# A minibinder for a Bacillaceae peptidyl-prolyl cis-trans isomerase

The target is a peptidyl-prolyl cis-trans isomerase from Bacillaceae.

Target sequence: MIIQIKGNVTYPITLDPTVWIFDDRKIKWEDAFSVGYESEVEEDEVTEHNNRIRPPVHNSVTKQNKKDVLNHSYVMPIIEFLGHAEVSNDAKEAILESDTTSTTITLDQLEQSLLLFAVDGSVVKDQGPAHLYFDDGSNREHPIKGIKKIHIQ

Starting binder: DERVREETREDLIDWAVEVMYLYLDRNGADPDEWDEYKDRFLFYLPQRMGDPLSEDFTEEFERKFNALIEENQ

A model of the two together, with the target as the first chain:
Amino acid sequence: MIIQIKGNVTYPITLDPTVWIFDDRKIKWEDAFSVGYESEVEEDEVTEHNNRIRPPVHNSVTKQNKKDVLNHSYVMPIIEFLGHAEVSNDAKEAILESDTTSTTITLDQLEQSLLLFAVDGSVVKDQGPAHLYFDDGSNREHPIKGIKKIHIQ
Amino acid sequence: DERVREETREDLIDWAVEVMYLYLDRNGADPDEWDEYKDRFLFYLPQRMGDPLSEDFTEEFERKFNALIEENQ
């Protein structure tokens, strides 16, 4: 499944969310809107626990850590793709198109958008290939789903 | 040190092959589509790294990926 960026751009581009699993710009879902307001403030009496012996599974943990990428959900910021397409300076808005709906947002909203493309190591199955979230979390309960084309105007 | 860089590249290939295989398998990708996904990945990696992958890198990736497919088919 692909997403097209077209319209008032110098270079129309095609996005393939499938390959984003290897993109180091992806953001874990838990970090996408997070402020990390709750640090580790657990002040338990762990004196006994500090002396306990733990199994040394370093090599096995290392191999599991290499595969850990598939244990998370991820969003991709769209801003660098807009740069690659060279969105025109006079552009004002974007039409987000699915098979059944169109939604118009401002270019500023698009520039602050995150595309959910992976859910616990799986592609987005419900109205894929991606769900669009604004990075301020304002549409977190009602993301724009099923996006297949982004028309810049 | 070129020898250290060569070992790091091999580790990257091994990691990428394994992650891609697990990702496609977990998502129930049709075996007929796996070559297409492999081609998309091999097209994508050089763009992210900023350098074209060598033919040796591509051939090693394909060989390892195809071997995983055969072992699990």

All structures and binding effects here, however plausible, are predictions and have not been measured.

## The face of helix 1

The first design substitutes Y to V at binder position 23, and predicted affinity falls. In the parent, meaning the best design so far, this helix 1 tyrosine lies against target T18, I21, L70, G121 and S122. The variant cannot be placed reliably, so its contacts are unknown, but valine is probably too short to span those residues.

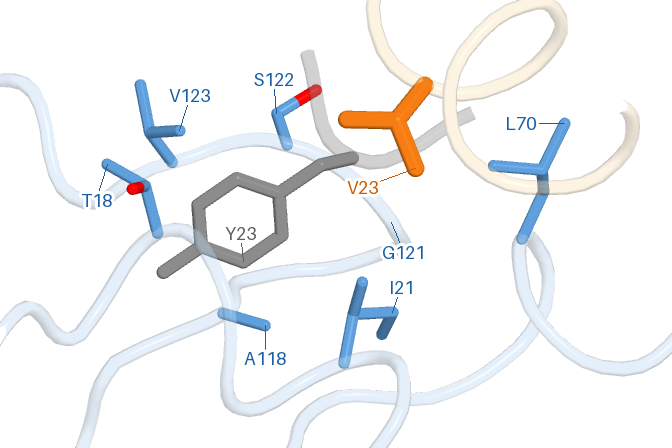
Y to V at position 23 near target T18, I21, L70, G121 and S122, with the old side chain gray, the new one orange and the target blue. Here and below, any dashes link polar atoms that lie close in one sampled model; some don't hold up in repeat predictions, and the text doesn't count them.

Combining A to S at position 16, R to I at 26 and R to K at 48 also underperforms in silico. In the parent, A16 touches target F22, R26 hydrogen-bonds to the backbone of target L70, and R48 on helix 2 forms salt bridges with target D23 and D24. Isoleucine's side chain cannot hydrogen-bond, and lysine offers fewer donors than arginine. With no dependable model of this complex, any of the three could be responsible.

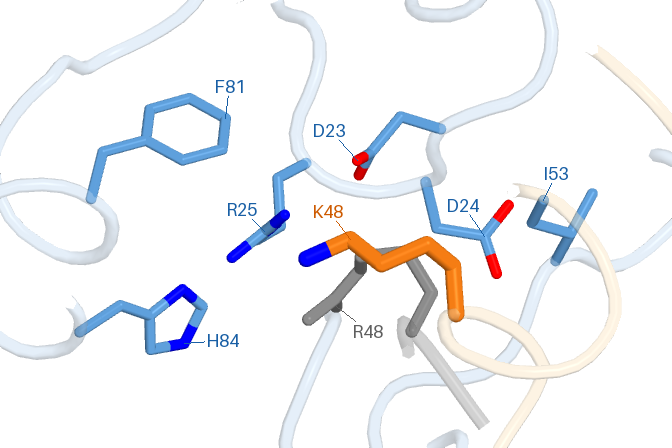
R to K at position 48, with target D23, D24 and R25.

The next design makes D to S at position 11, M to S at 20 and L to T at 22, a set predicted to be advantageous. Position 11 has no lasting target contact before or after. S20 still touches target F22, while binder T22 keeps the leucine's contact with target L70 but loses that with K67. The contacts do not explain the gain, and no one substitution can take the credit. All three pass into the new parent.

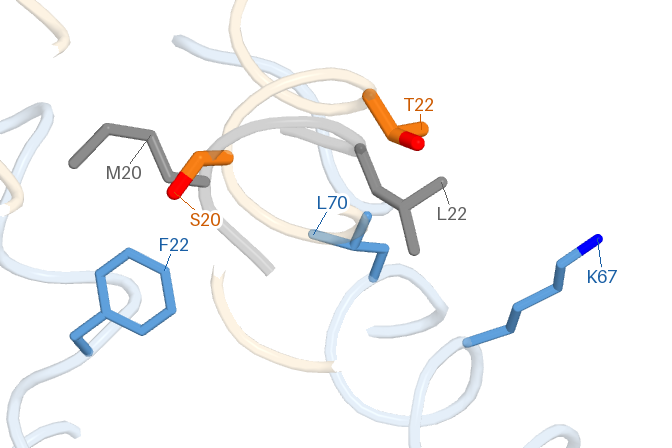
L to T at position 22 and M to S at 20, with target F22, K67 and L70.

## Polar and aromatic side chains on both helices

With L to D at position 24, N to Q at 27 and R to Y at 40, predicted affinity falls sharply. In the parent, L24 only grazes target T18, N27 hydrogen-bonds to the backbone of target V123, and R40 pairs with target D16. The variant's placement is uncertain. Removing a positive charge and adding a negative one may suit this acidic surface poorly, though the effects cannot be separated.

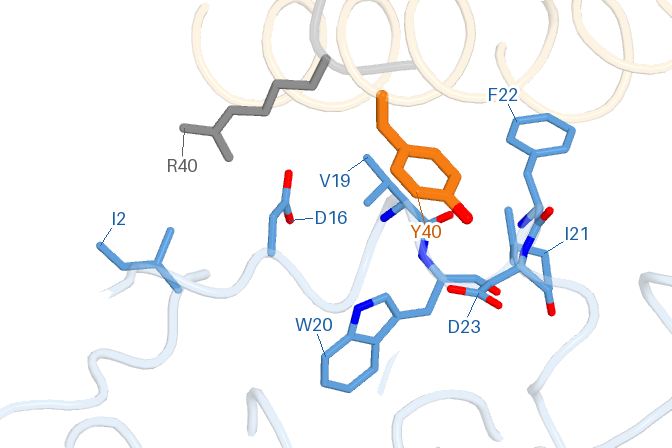
R to Y at position 40, overlaid on the parent's pose, near target D16 and V19.

F to V at position 41 is predicted to be tolerated, with about the same result as the parent. This helix 2 phenylalanine touches target T18, V19 and F22, whereas valine reaches only F22. Binder S20 loses target F22, and binder Y23 loses target I21 and L70. Binder Y37 gains a hydrogen bond to the target T18 backbone, which might compensate. The parent keeps F41.

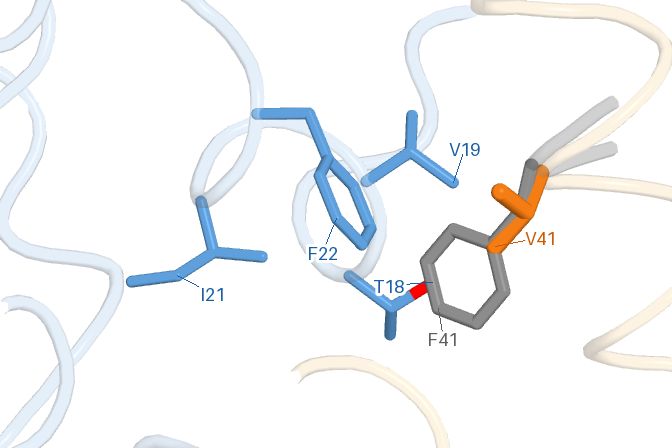
F to V at position 41, with target T18, V19, I21 and F22.

W to Y at position 15 is expected to hurt badly. The tryptophan, on helix 1, rests against target F22, K66 and V69, and the variant yields no trustworthy arrangement. The broad indole probably covers these nonpolar surfaces, including the lysine's carbon chain, better than a single ring can.

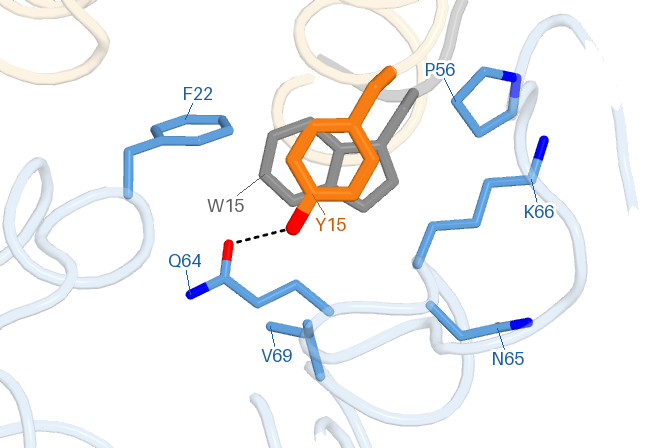
W to Y at position 15, with target F22, K66 and V69.

On its own, R to Y at position 40 underperforms the parent in silico. The model is too uncertain to show new contacts, but neutral tyrosine cannot replace the arginine's salt bridge with target D16. This substitution may therefore account for part of the loss in the earlier design that contains it.

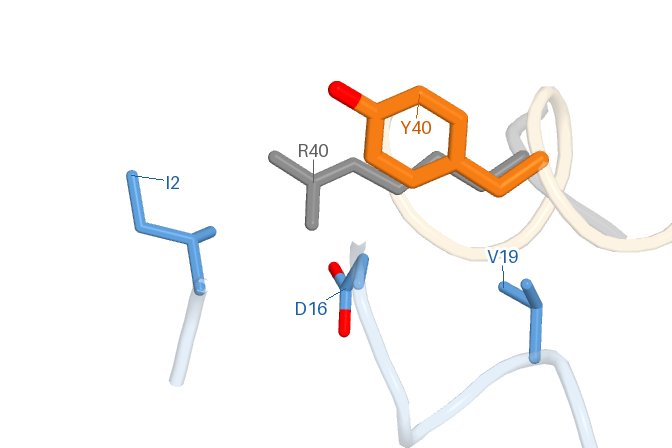
R to Y at position 40, with target I2, D16 and V19.

Together, E to M at position 18, R to I at 26 and Y to K at 44 are predicted to be very damaging. The parent's E18 only brushes target K66 and K67, but its R26 hydrogen-bonds to the backbone of target L70 and G121. Its Y44 lies against target V19 and hydrogen-bonds to target D23. No reliable complex emerges. Losing the arginine's bonds or the tyrosine's ring could explain the drop, but neither is tested alone.

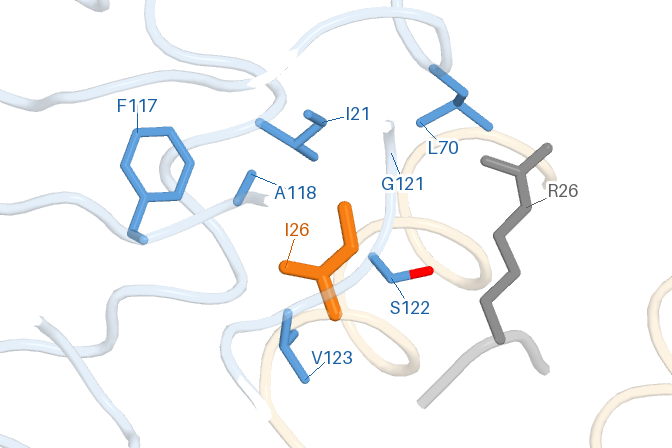
R to I at position 26, overlaid on the parent's pose, with target L70, G121 and S122.

## Around target V123 and F22, and away from the interface

Substituting N to M at position 27 is expected to help. The asparagine, on helix 1, both touches target V123 and hydrogen-bonds to its backbone. Methionine gives up the bond and keeps the contact. A flexible, nonpolar chain against valine is apparently worth more here than a hydrogen bond for which water can compete. M27 joins the parent.

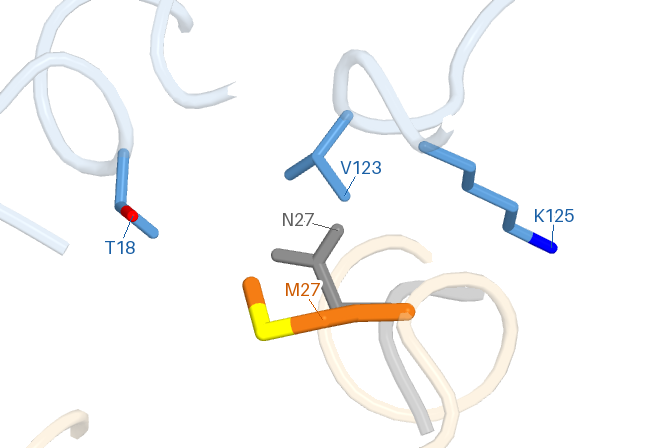
N to M at position 27, with target T18, V123 and K125.

Predicted affinity rises again with L to I at position 45, on helix 2. Both side chains touch target F22, so the contacts alone do not explain the difference. Isoleucine branches closer to the backbone and may fit the ring better. I45 is carried forward.

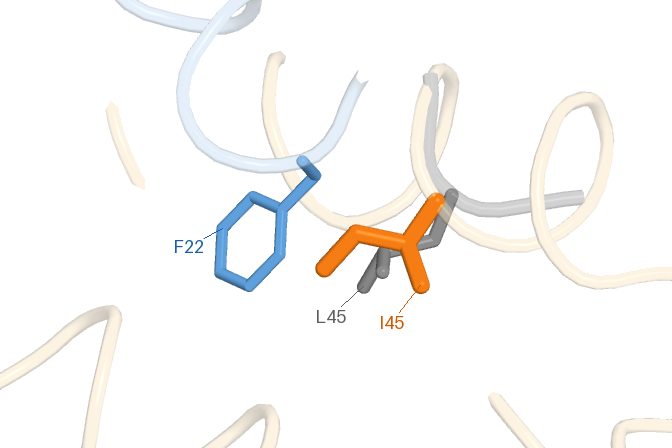
L to I at position 45, beside target F22.

R to D at position 9 leaves predicted affinity essentially unchanged. Neither residue makes a persistent contact from this part of helix 1, which is probably why even a charge reversal matters little. The parent retains R9.

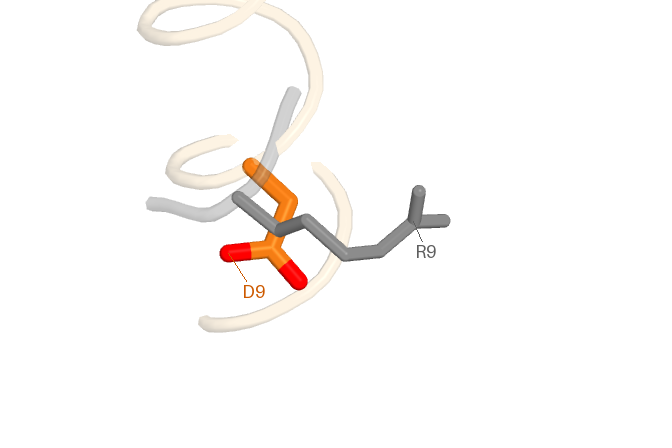
R to D at position 9, with no target residue close enough to draw.

## The rings around target V19 and F22

A design with W to Y at position 15, Y to H at 44 and M to R at 49 underperforms in silico. Y15 still touches target F22, K66 and V69, but lacks the hydrogen bond that this parent's tryptophan makes to the K66 backbone. H44 keeps target V19 and the bond to D23, and adds F22. Position 49 stays out of steady contact, while binder Y23 loses target L70. The earlier result at position 15 makes that substitution a suspect, though the others may contribute.

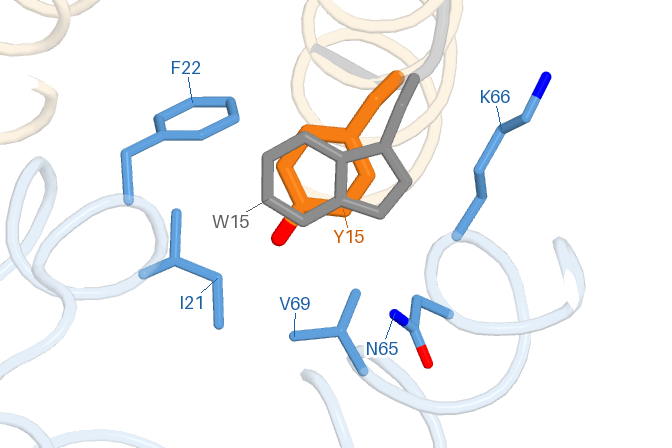
W to Y at position 15, with target I21, F22, K66 and V69.

T to R at position 8, D to A at 35 and Y to H at 44 are together expected to hurt. Positions 8 and 35 have no stable target contacts in either form. Histidine again touches target V19 and F22 and hydrogen-bonds to D23, but it lacks the tyrosine's close packing against D23. The smaller ring may fit less well, although the other substitutions could act through the binder's fold or charge.

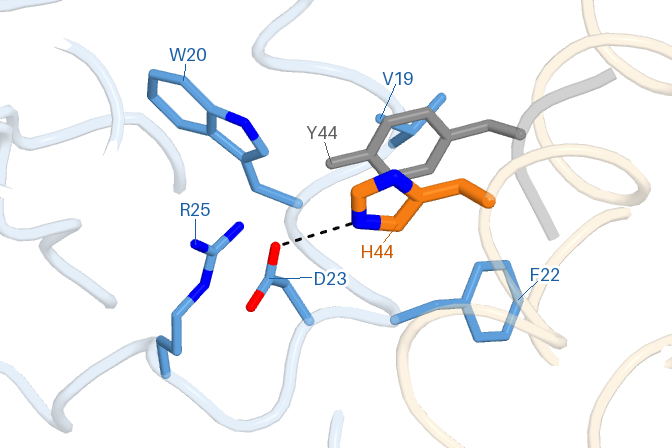
Y to H at position 44, with target V19, F22 and D23.

F to V at position 41, now made in a parent carrying M27 and I45, is predicted to be severely damaging. As before, valine keeps only target F22, binder Y23 loses target L70, and binder Y37 gains its bond to the target T18 backbone. This time binder W15 also loses target V69, while binder V19 gains target I21. These similar rearrangements do not clearly explain such different outcomes. Tolerance in one parent need not transfer to another, perhaps here because the neighboring I45 alters the packing.

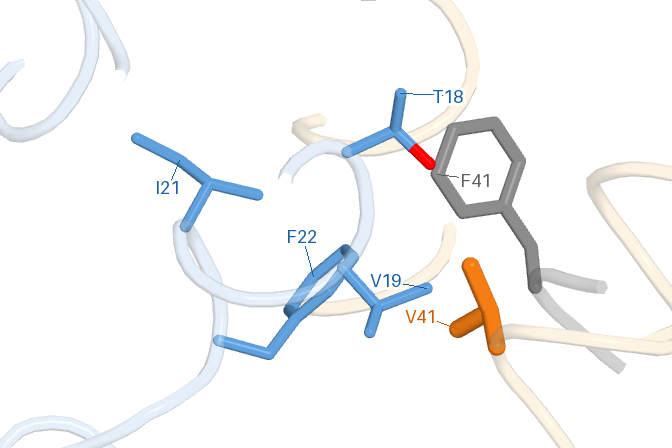
F to V at position 41, with target T18, V19, I21 and F22.

## Helix 2 opposite target D16

In the current parent, R to Y at position 40 makes predicted affinity fall steeply. Tyrosine touches target D16 and V19 but cannot form the arginine's salt bridge with D16. Elsewhere, binder E18 gains a salt bridge with target K66, and binder V19 loses target L70. The new contacts do not appear to make up for the missing charge pair.

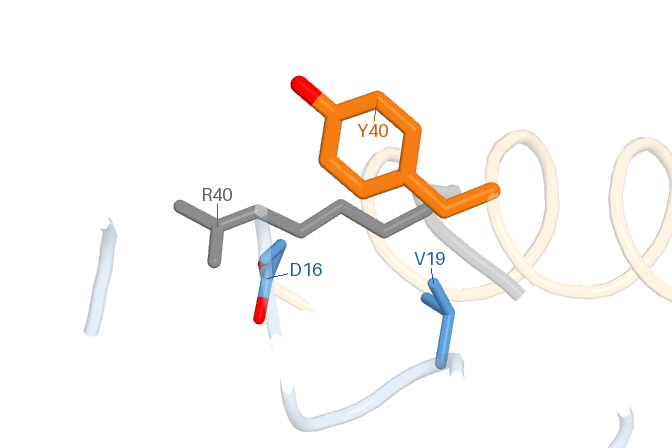
R to Y at position 40, with target D16 and V19.

R to L at position 40 is likewise expected to hurt greatly. Leucine only skims target D16 and V19, and the salt bridge is gone. Both an aromatic and an aliphatic replacement lose ground, suggesting that the positive charge is what matters.

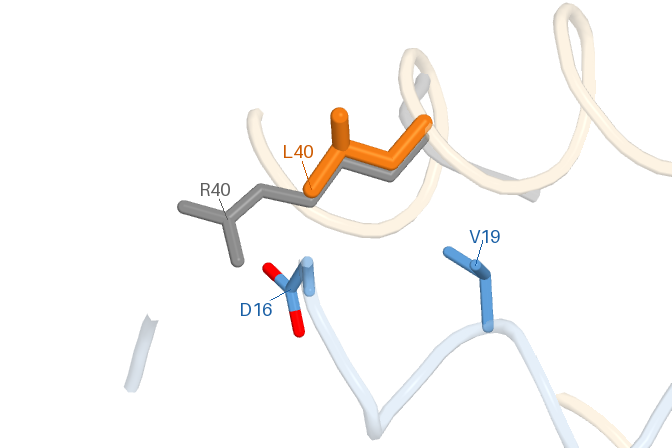
R to L at position 40, with target D16 and V19.

## What this target wants from a binder

The best design carries D to S at position 11, M to S at 20, L to T at 22, N to M at 27 and L to I at 45. It far outperforms the starting binder in silico, and its interface is modelled with confidence.

Final binder: DERVREETRESLIDWAVEVSYTYLDRMGADPDEWDEYKDRFLFYIPQRMGDPLSEDFTEEFERKFNALIEENQ

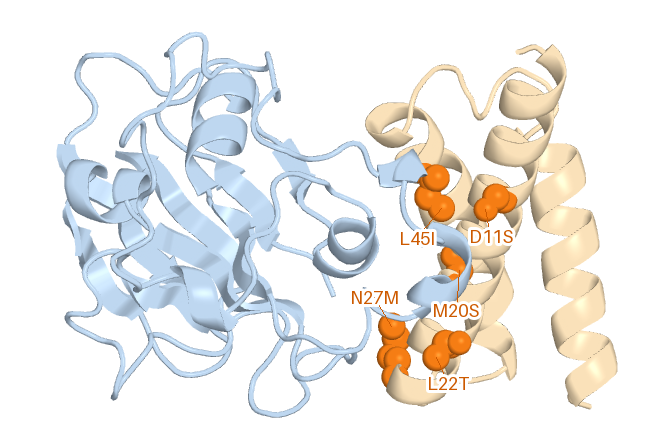
The final complex, with the target pale blue, the binder pale orange and the substituted side chains as orange spheres.

The predictions favor a nonpolar center around target F22, formed by binder W15, V19, F41 and I45. Tryptophan at 15 also supplies a hydrogen bond to the target K66 backbone. Alongside, they favor a large ring at binder position 23, reaching from target T18 to the G121–V123 loop, and methionine over asparagine at 27 against target V123. Smaller polar residues are acceptable at binder positions 20 and 22, at least in combination with S11.

Around that center, the predictions favor complementary polar groups, most clearly binder R40 opposite target D16. Binder R26 bonds to the target backbone at L70 and G121, binder Y44 to target D23, and binder R48 pairs with target D23 and D24. These three are worth keeping, though each is changed only in combination. Binder E18 also pairs with target K67 in the final model.

On this evidence, avoid shrinking the aromatic side chains at binder positions 15, 23 and 41, and avoid removing the positive charge at 40.